Designing a minibinder against an Actinomycetes sigma factor

The target is a sigma-70 family RNA polymerase sigma factor from Actinomycetes.

Target sequence: MSPEDDQAFERLYYLWHPRVLAYVLRRVRVDQAADIVEEVFLIAWRRRAAVPAEALPWLLVTARNLVSEELRRHRRRDALAQALALSERNDTTPGADVIAIERLTVLEALSELSEKDREALIMTVWDGLTAAEAARVVGCSSTAFAVRLHRARRRLAAALDGSSRQGRVIGPERSAAGTPSSPSEVLE

Starting minibinder: MSEEEFQEQKKELLEIIDELLEKAKKSGKAAKYEILFLKMFKEEVEITDDPEILQVIREIVNKKFR

Folding the sequences together gives this model.
Amino acid sequence: MSPEDDQAFERLYYLWHPRVLAYVLRRVRVDQAADIVEEVFLIAWRRRAAVPAEALPWLLVTARNLVSEELRRHRRRDALAQALALSERNDTTPGADVIAIERLTVLEALSELSEKDREALIMTVWDGLTAAEAARVVGCSSTAFAVRLHRARRRLAAALDGSSRQGRVIGPERSAAGTPSSPSEVLE
Amino acid sequence: MSEEEFQEQKKELLEIIDELLEKAKKSGKAAKYEILFLKMFKEEVEITDDPEILQVIREIVNKKFR
Repeated sequence: MSPEDDQAFERLYYLWHPRVLAYVLRRVRVDQAADIVEEVFLIAWRRRAAVPAEALPWLLVTARNLVSEELRRHRRRDALAQALALSERNDTTPGADVIAIERLTVLEALSELSEKDREALIMTVWDGLTAAEAARVVGCSSTAFAVRLHRARRRLAAALDGSSRQGRVIGPERSAAGTPSSPSEVLE
Repeated sequence: MSEEEFQEQKKELLEIIDELLEKAKKSGKAAKYEILFLKMFKEEVEITDDPEILQVIREIVNKKFR
């Protein structure tokens, strides 16, 4: 209840709220992002004595956990409520905002990577984390993360080259989409 | 901040990202993932109406690409 605690937390909030919000917005639907960010800072307030001076990795560990729970809930609900009842497989699930065509192409290349490889790239480039910060967020050593990051870069480059070679394969001048014979057969 | 100031800052950041994209395209074979992420940042800047998000993107782009 001290004024010093309130001021310290308020400074933490203003300093890091935009970074946490950006992190969450990149991973969940817009209509769920505010609740998750509020919960991150509610947890940070309750556990304020445990928040280290370098708060951002700690906040993002918390955010990553809440994001993972949210994504797991939707997977369970989709399976239980029948993901087939959400049988709109056009562009997006409910709550996804308009995505430019170029953004969808970028997300397609990233989707070819494993979840860990994709996360390593997103955290170190899109989220702007150092490798050491990202390693702390995922809970591995900096050396292990550097190996993962190097592999992820190589695999992304290969995915982008394969996409380019696919577009140049002999056959008829297929549209770049080369629509898979069956989009509904996308792996689960 | 005023709507005019926000749109000016957005325009400035889009110009920076476009310059970085051109530089990466001329840089050759190792820049493909950088081009990918610069395109993602460009789209993020185009759609955001939040000045704090715009500033976060600016800081990250400056840190990682400049």

All structures and effects on binding here are computed, so they are plausible estimates rather than measurements.

Step 1 makes M40L+E52D in the starting binder, and the predicted verdict is improved binding. In the binder's second helix, M40 lies against target V106, L110 and W126; leucine keeps V106 and W126 with a less flexible side chain. In the third helix, the shorter D52 still meets target P18. Binder Y33 also gains a hydrogen bond to target R153. Leucine may be easier to hold in place on this hydrophobic surface, but neither substitution can be credited alone. This design becomes the parent, the running best on which further substitutions are made.

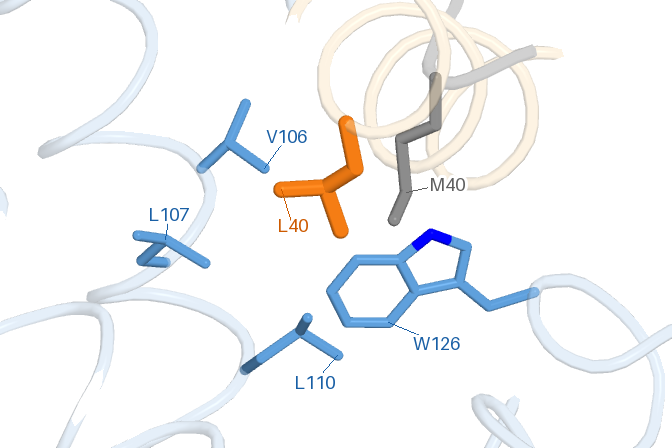
M40L beside target V106, L107, L110 and W126, with the old side chain gray, the new one orange and target residues blue. In every panel, a dashed line is a polar contact in that particular model; the text counts only contacts that most of the models share.

Step 2 checks K63L+F65Y in silico, and it looks like a downgrade. Binder K63 donates a hydrogen bond to the backbone of target G128, which a leucine side chain cannot do. Y65 trades packing against target V125 for a hydrogen bond to its backbone. Binder K64 also loses its bond to target T124, and binder F37 leaves target L121. The new bond apparently does not repay these losses.

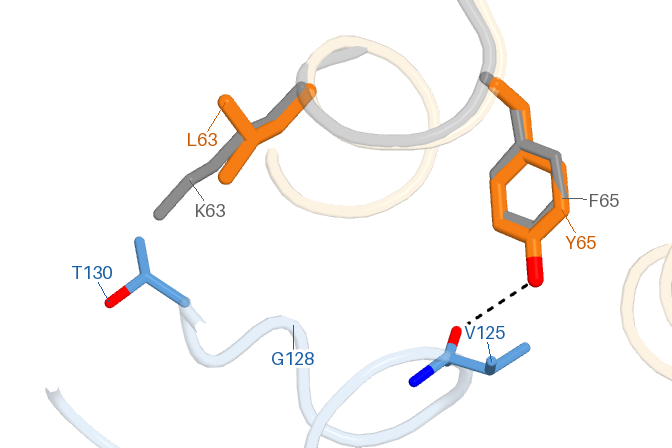
K63L+F65Y near target V125, G128 and T130.

Step 3 is K29R+F41Y+I53M, and its modelled consequence for complex formation is a large loss. In the parent, K29 has no lasting target contact, F41 rests on target W126, and I53 on target L21 and A22. The variant cannot be placed reliably, so its contacts are unknown. An added hydroxyl or a longer side chain might disturb these nonpolar contacts.

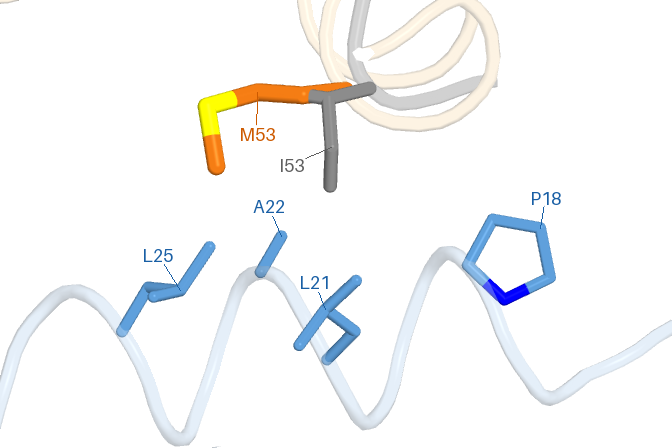
I53M laid onto the parent's pose, with target P18, L21, A22 and L25.

In step 4, the predicted verdict on F37V+K39R is greatly reduced binding. The parent's F37 sits among target L110, L121, I122, V125 and W126, while its K39 forms a salt bridge with target E102. No dependable arrangement emerges for the variant. Since arginine keeps the positive charge, the likelier cause is valine, too small to fill the space the ring occupies.

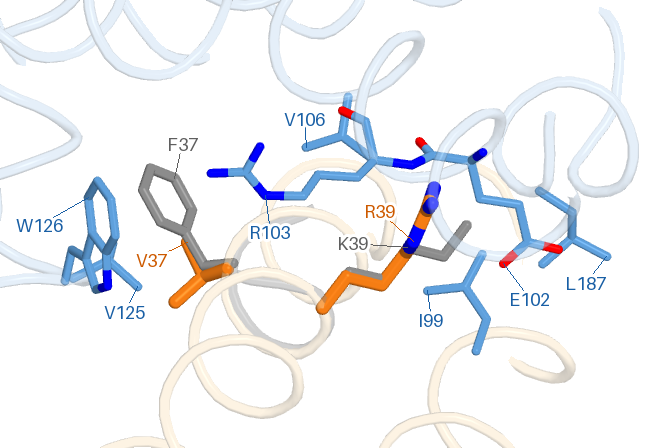
F37V+K39R laid onto the parent's pose, with target E102, R103, V106, V125 and W126.

Step 5 tests L36F+E44M computationally, and it looks like a severe downgrade. Binder L36 fits against target V106, L110 and L156. Binder E44 pairs with the charge of target R26 and hydrogen-bonds to target W126. The variant's position is uncertain, but phenylalanine could crowd the leucine site, and methionine cannot reproduce glutamate's salt bridge.

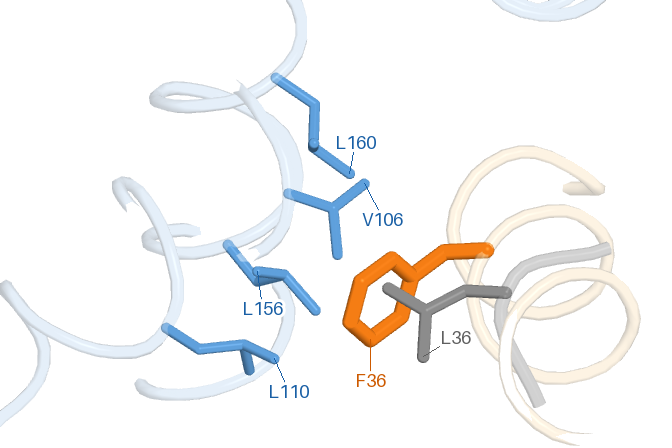
L36F among target V106, L110, L156 and L160.

Step 6 brings F37Y+E43Y, with a large predicted loss in complex formation. Y37 keeps target V125 and W126, making a backbone hydrogen bond with the latter, but gives up L110, L121 and I122. Y43 replaces a salt bridge to target R103 with a hydrogen bond and reaches target I99. Binder E44 loses its hold on target W126. Despite some new packing elsewhere, the pattern suggests that the hydrophobic pocket accommodates a hydroxyl poorly.

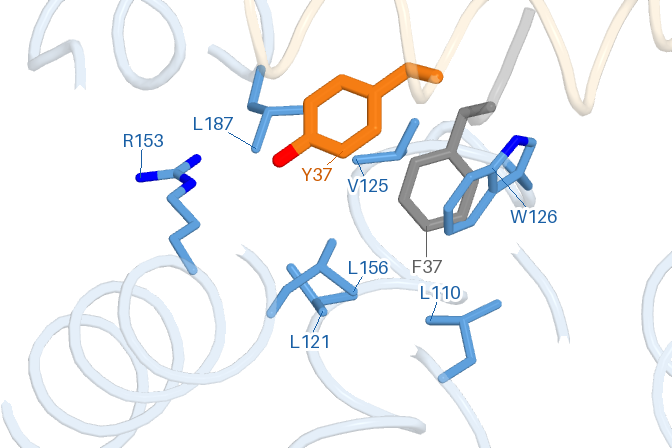
F37Y with target L110, L121, V125, W126, R153 and L156.

For step 7, Y33W+L40Q, the computed verdict is much weaker binding. Tryptophan retains target V125 and L156 but loses the tyrosine's packing and hydrogen bond with target R153. Q40 keeps target W126 but not V106, and binder F37 slips away from target L121 and I122. A polar amide probably suits this greasy patch badly, though the bulkier W33 may contribute.

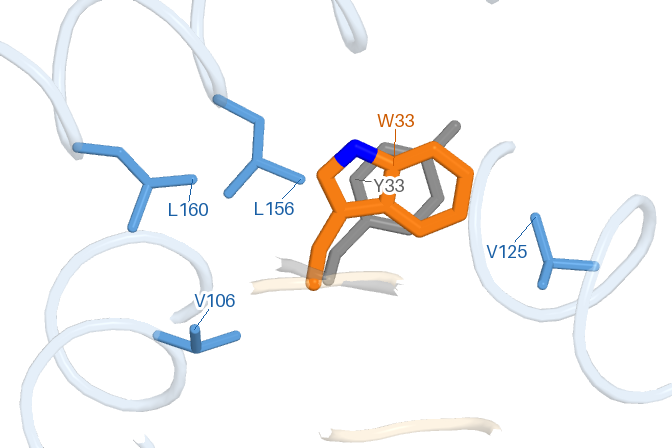
Y33W with target V106, V125, L156 and L160, the parent laid onto the new pose.

Step 8 checks I35M+L40R+E44K in silico, and it looks like a major downgrade. Binder I35 has no stable partner on the target. The other substitutions put a charge where leucine meets target V106 and W126, and reverse the charge facing target R26. Charge burial and repulsion are reasonable suspects, but there is no trustworthy model of the complex to confirm either.

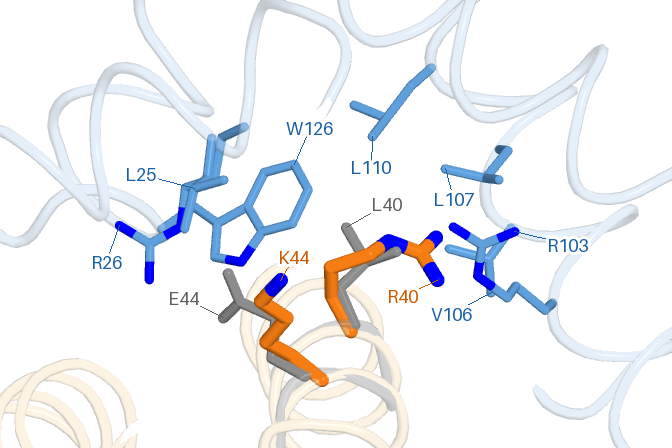
L40R+E44K laid onto the parent's pose, with target R26, R103, V106, L107 and W126.

Step 9 is D50E+K63Y, and the expected consequence for complex formation is a loss. D50, in a binder loop, only grazes target L21, and E50 makes no lasting contact. Y63 leans on target T130 in place of the lysine's bond to the backbone of target G128. As in step 2, losing that bond accompanies a setback, although neither step isolates it.

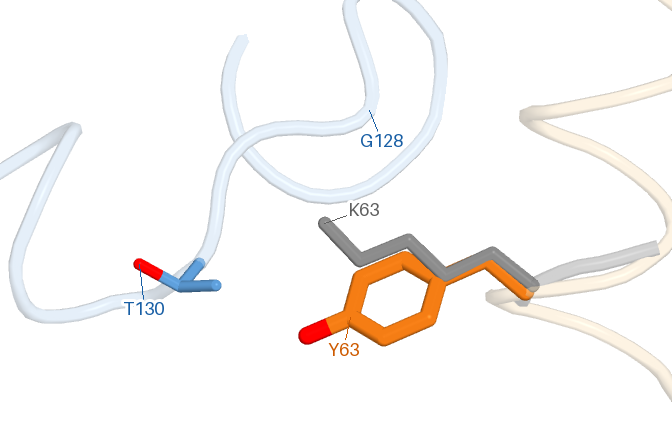
K63Y beside target G128 and T130.

In step 10, the predicted verdict on F37I+F41V+D50P is sharply reduced binding. Both parent phenylalanines touch target W126, and their replacements are smaller and beta-branched, while proline constrains the binder's loop. The variant has no reliable placement. One reading is that hydrophobicity alone is insufficient here, and that the reach and flat faces of the rings matter.

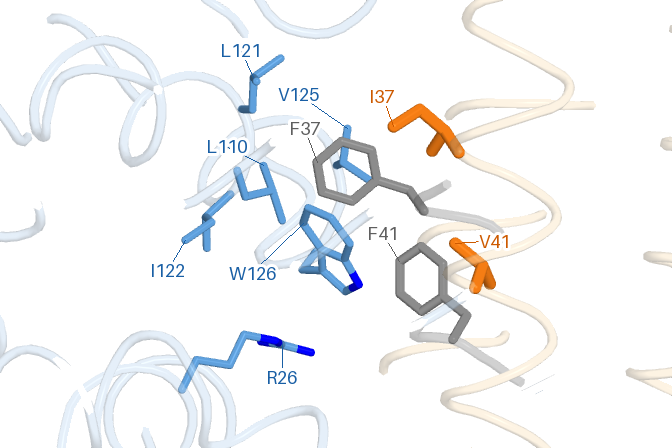
F37I+F41V with target R26, L110, L121, I122, V125 and W126.

Step 11 models E43D+I60S, which looks like a downgrade. Aspartate keeps the charge but loses the salt bridge to target R103, touching target I99 instead. Binder I60 covers target D127 and G128, whereas the small, polar serine merely brushes target W126. Both side chains may simply be too short for their former partners.

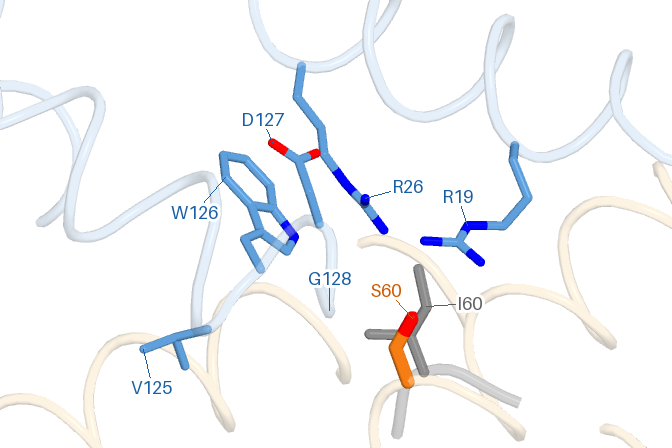
I60S near target R19, R26, W126, D127 and G128.

Step 12 combines G28Q+F37Y+E43S, and the computed effect on complex formation is a large loss. Binder G28 lies in a loop without steady target contact, and serine cannot keep the salt bridge from binder E43 to target R103. The new complex is too uncertain to interpret. Still, F37Y has now fared badly with different companions, which strengthens the suspicion against its hydroxyl.

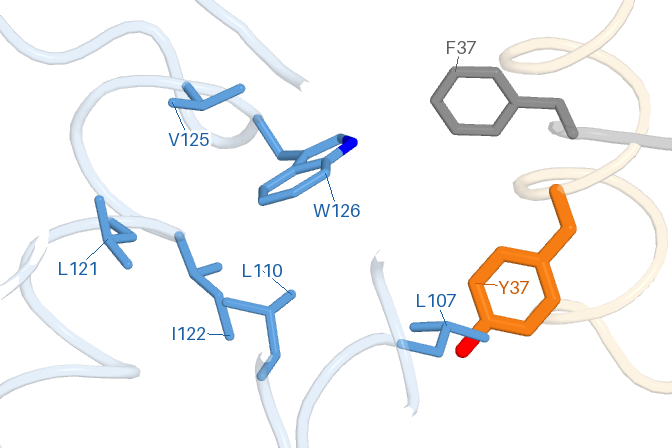
F37Y among target L107, L110, L121, I122, V125 and W126.

For step 13, A31G+Y33E+I53V, the predicted verdict is improved binding. E33 gives up the tyrosine's contact with target V125, keeps L156, and turns the hydrogen bond with target R153 into a salt bridge. V53 holds target L21 but releases A22, and binder position 31 has no steady contact before or after. Binder K32 gains a hydrogen bond to the backbone of target L160, and binder E44 now also packs against target R26. The new charge pair is an attractive explanation, though it is not tested alone. All three substitutions are carried forward in the new parent.

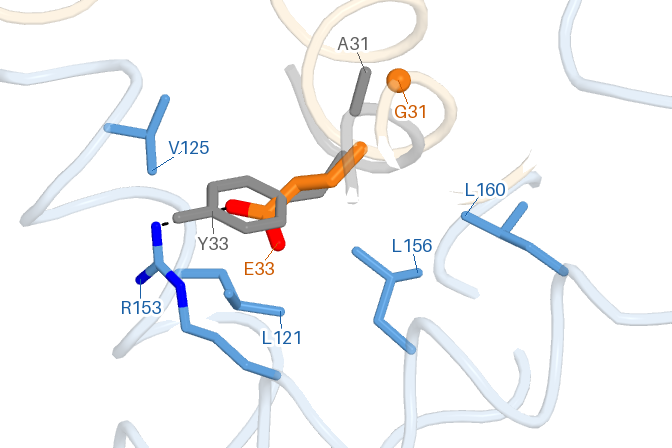
Y33E+A31G with target L121, V125, R153, L156 and L160.

Step 14 checks K39Y+K64H in silico, and it looks like a downgrade. K39 has no steady contact in this parent, and tyrosine adds a hydrogen bond to target E102. Histidine, however, loses the bonds from binder K64 to the backbone of target T124 and L129, and hardly reaches G128. Binder K32 also loses its bond to target L160. Lysine's length and charged tip probably suit the backbone carbonyls better.

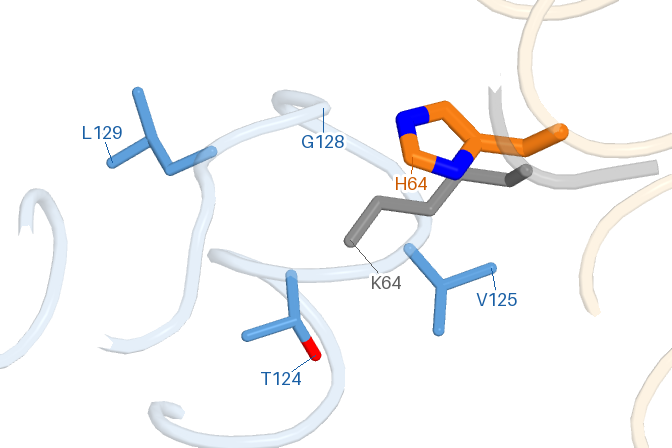
K64H beside target T124, V125, G128 and L129.

Step 15 is K42R+D52G, with essentially no predicted difference in complex formation. Neither residue at binder position 42 engages the target steadily, and glycine nearly abandons target P18. The bond from binder K32 to target L160 and the contact of binder F37 with target I122 also go. These contacts may be dispensable, but they do not explain the even result. The parent is kept.

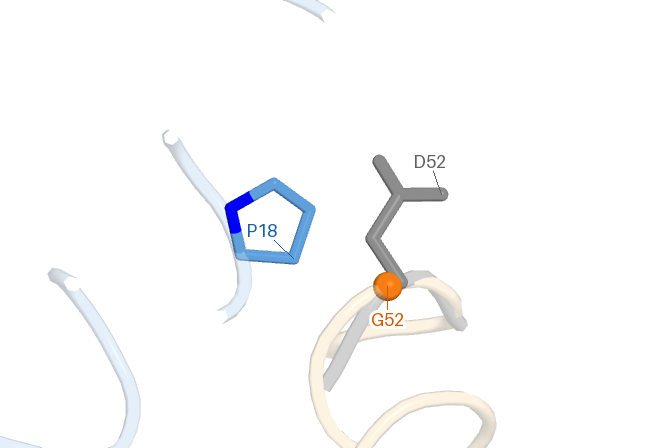
D52G beside target P18, the parent laid onto the new pose.

In step 16, the modelled verdict on K39W+D52Y is reduced binding. Tryptophan finds new contacts with target L86, S87 and R103, and Y52 stays on target P18. The binder also picks up target A83 and N90, but its L36 leaves target L156 and its K32 loses the bond to target L160. Extending one edge of the interface may loosen another.

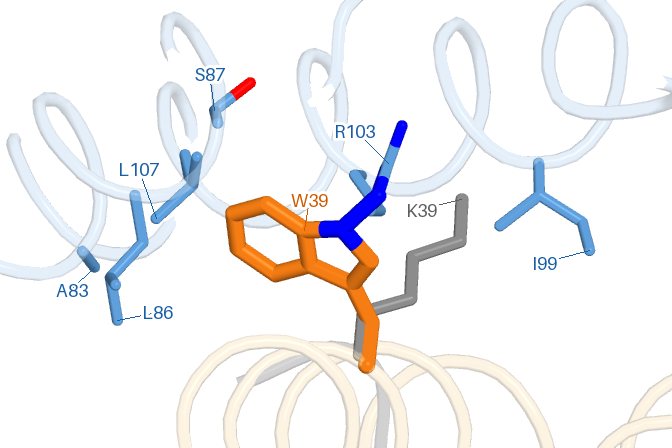
K39W with target A83, L86, S87 and R103, the parent laid onto the new pose.

Step 17 tests K32P+K64Q computationally, and it looks like a downgrade. Proline lies against target A157 and L160 but cannot donate the lysine's hydrogen bond. Q64 keeps the bond to target T124 while losing L129 and G128, and binder L36 again leaves target L156. The lost backbone bonds are a plausible cause, as is proline's effect on the binder's helix.

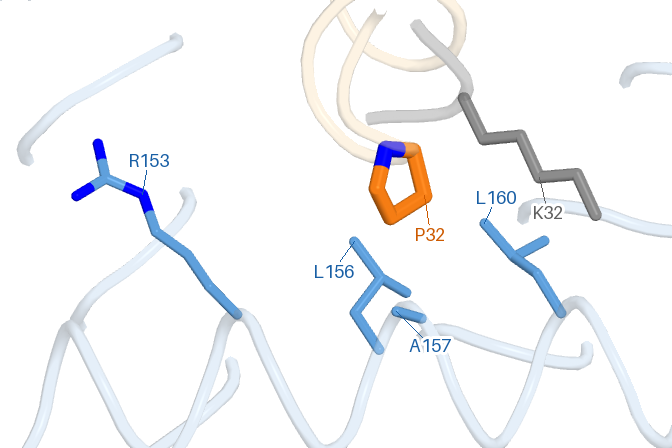
K32P with target R153, L156, A157 and L160, the parent laid onto the new pose.

The best design overall is that of step 13, carrying A31G+Y33E+M40L+E52D+I53V. It is predicted to bind better than the starting design, and its interface is modelled with confidence.

Final sequence: MSEEEFQEQKKELLEIIDELLEKAKKSGKAGKEEILFLKLFKEEVEITDDPDVLQVIREIVNKKFR

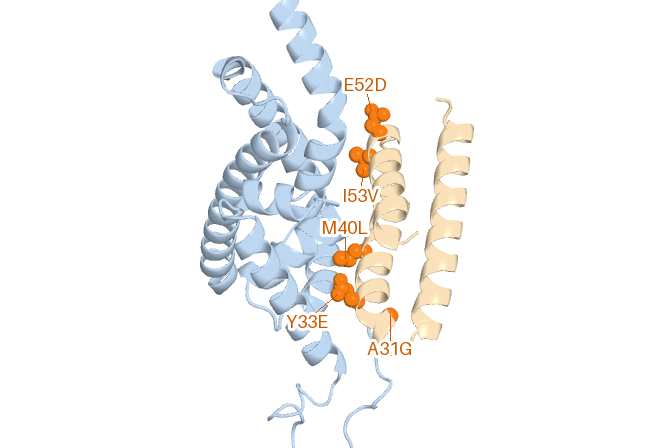
The whole final complex, with the target pale blue, the binder pale orange and side chains that differ from the start as orange spheres.

The predictions favor a hydrophobic center on the binder's second helix: L36 against target L110 and L156, F37 against target L121, I122, V125 and W126, L40 against target V106, L107 and W126, and F41 against target W126. Every step changes several residues, so individual preferences are inferred, but phenylalanine at 37 has the most consistent support.

Around this center, they favor complementary charges, with binder E33 facing target R153 and binder E44 facing target R26. On the third helix, they favor a sizeable nonpolar residue at 60 and lysines at 63 and 64, with K64 bonding to the backbone of target T124 and L129, although K63 shows no steady contact in the final complex. Binder positions 31, 42 and 52 appear more tolerant, and valine suffices at 53. The changes to avoid, by these predictions, are smaller or hydroxylated replacements for the phenylalanines at 37 and 41, polar or charged residues at 40, loss of the acid at 44, and bulky additions at the edge that gain new contacts at the expense of established ones.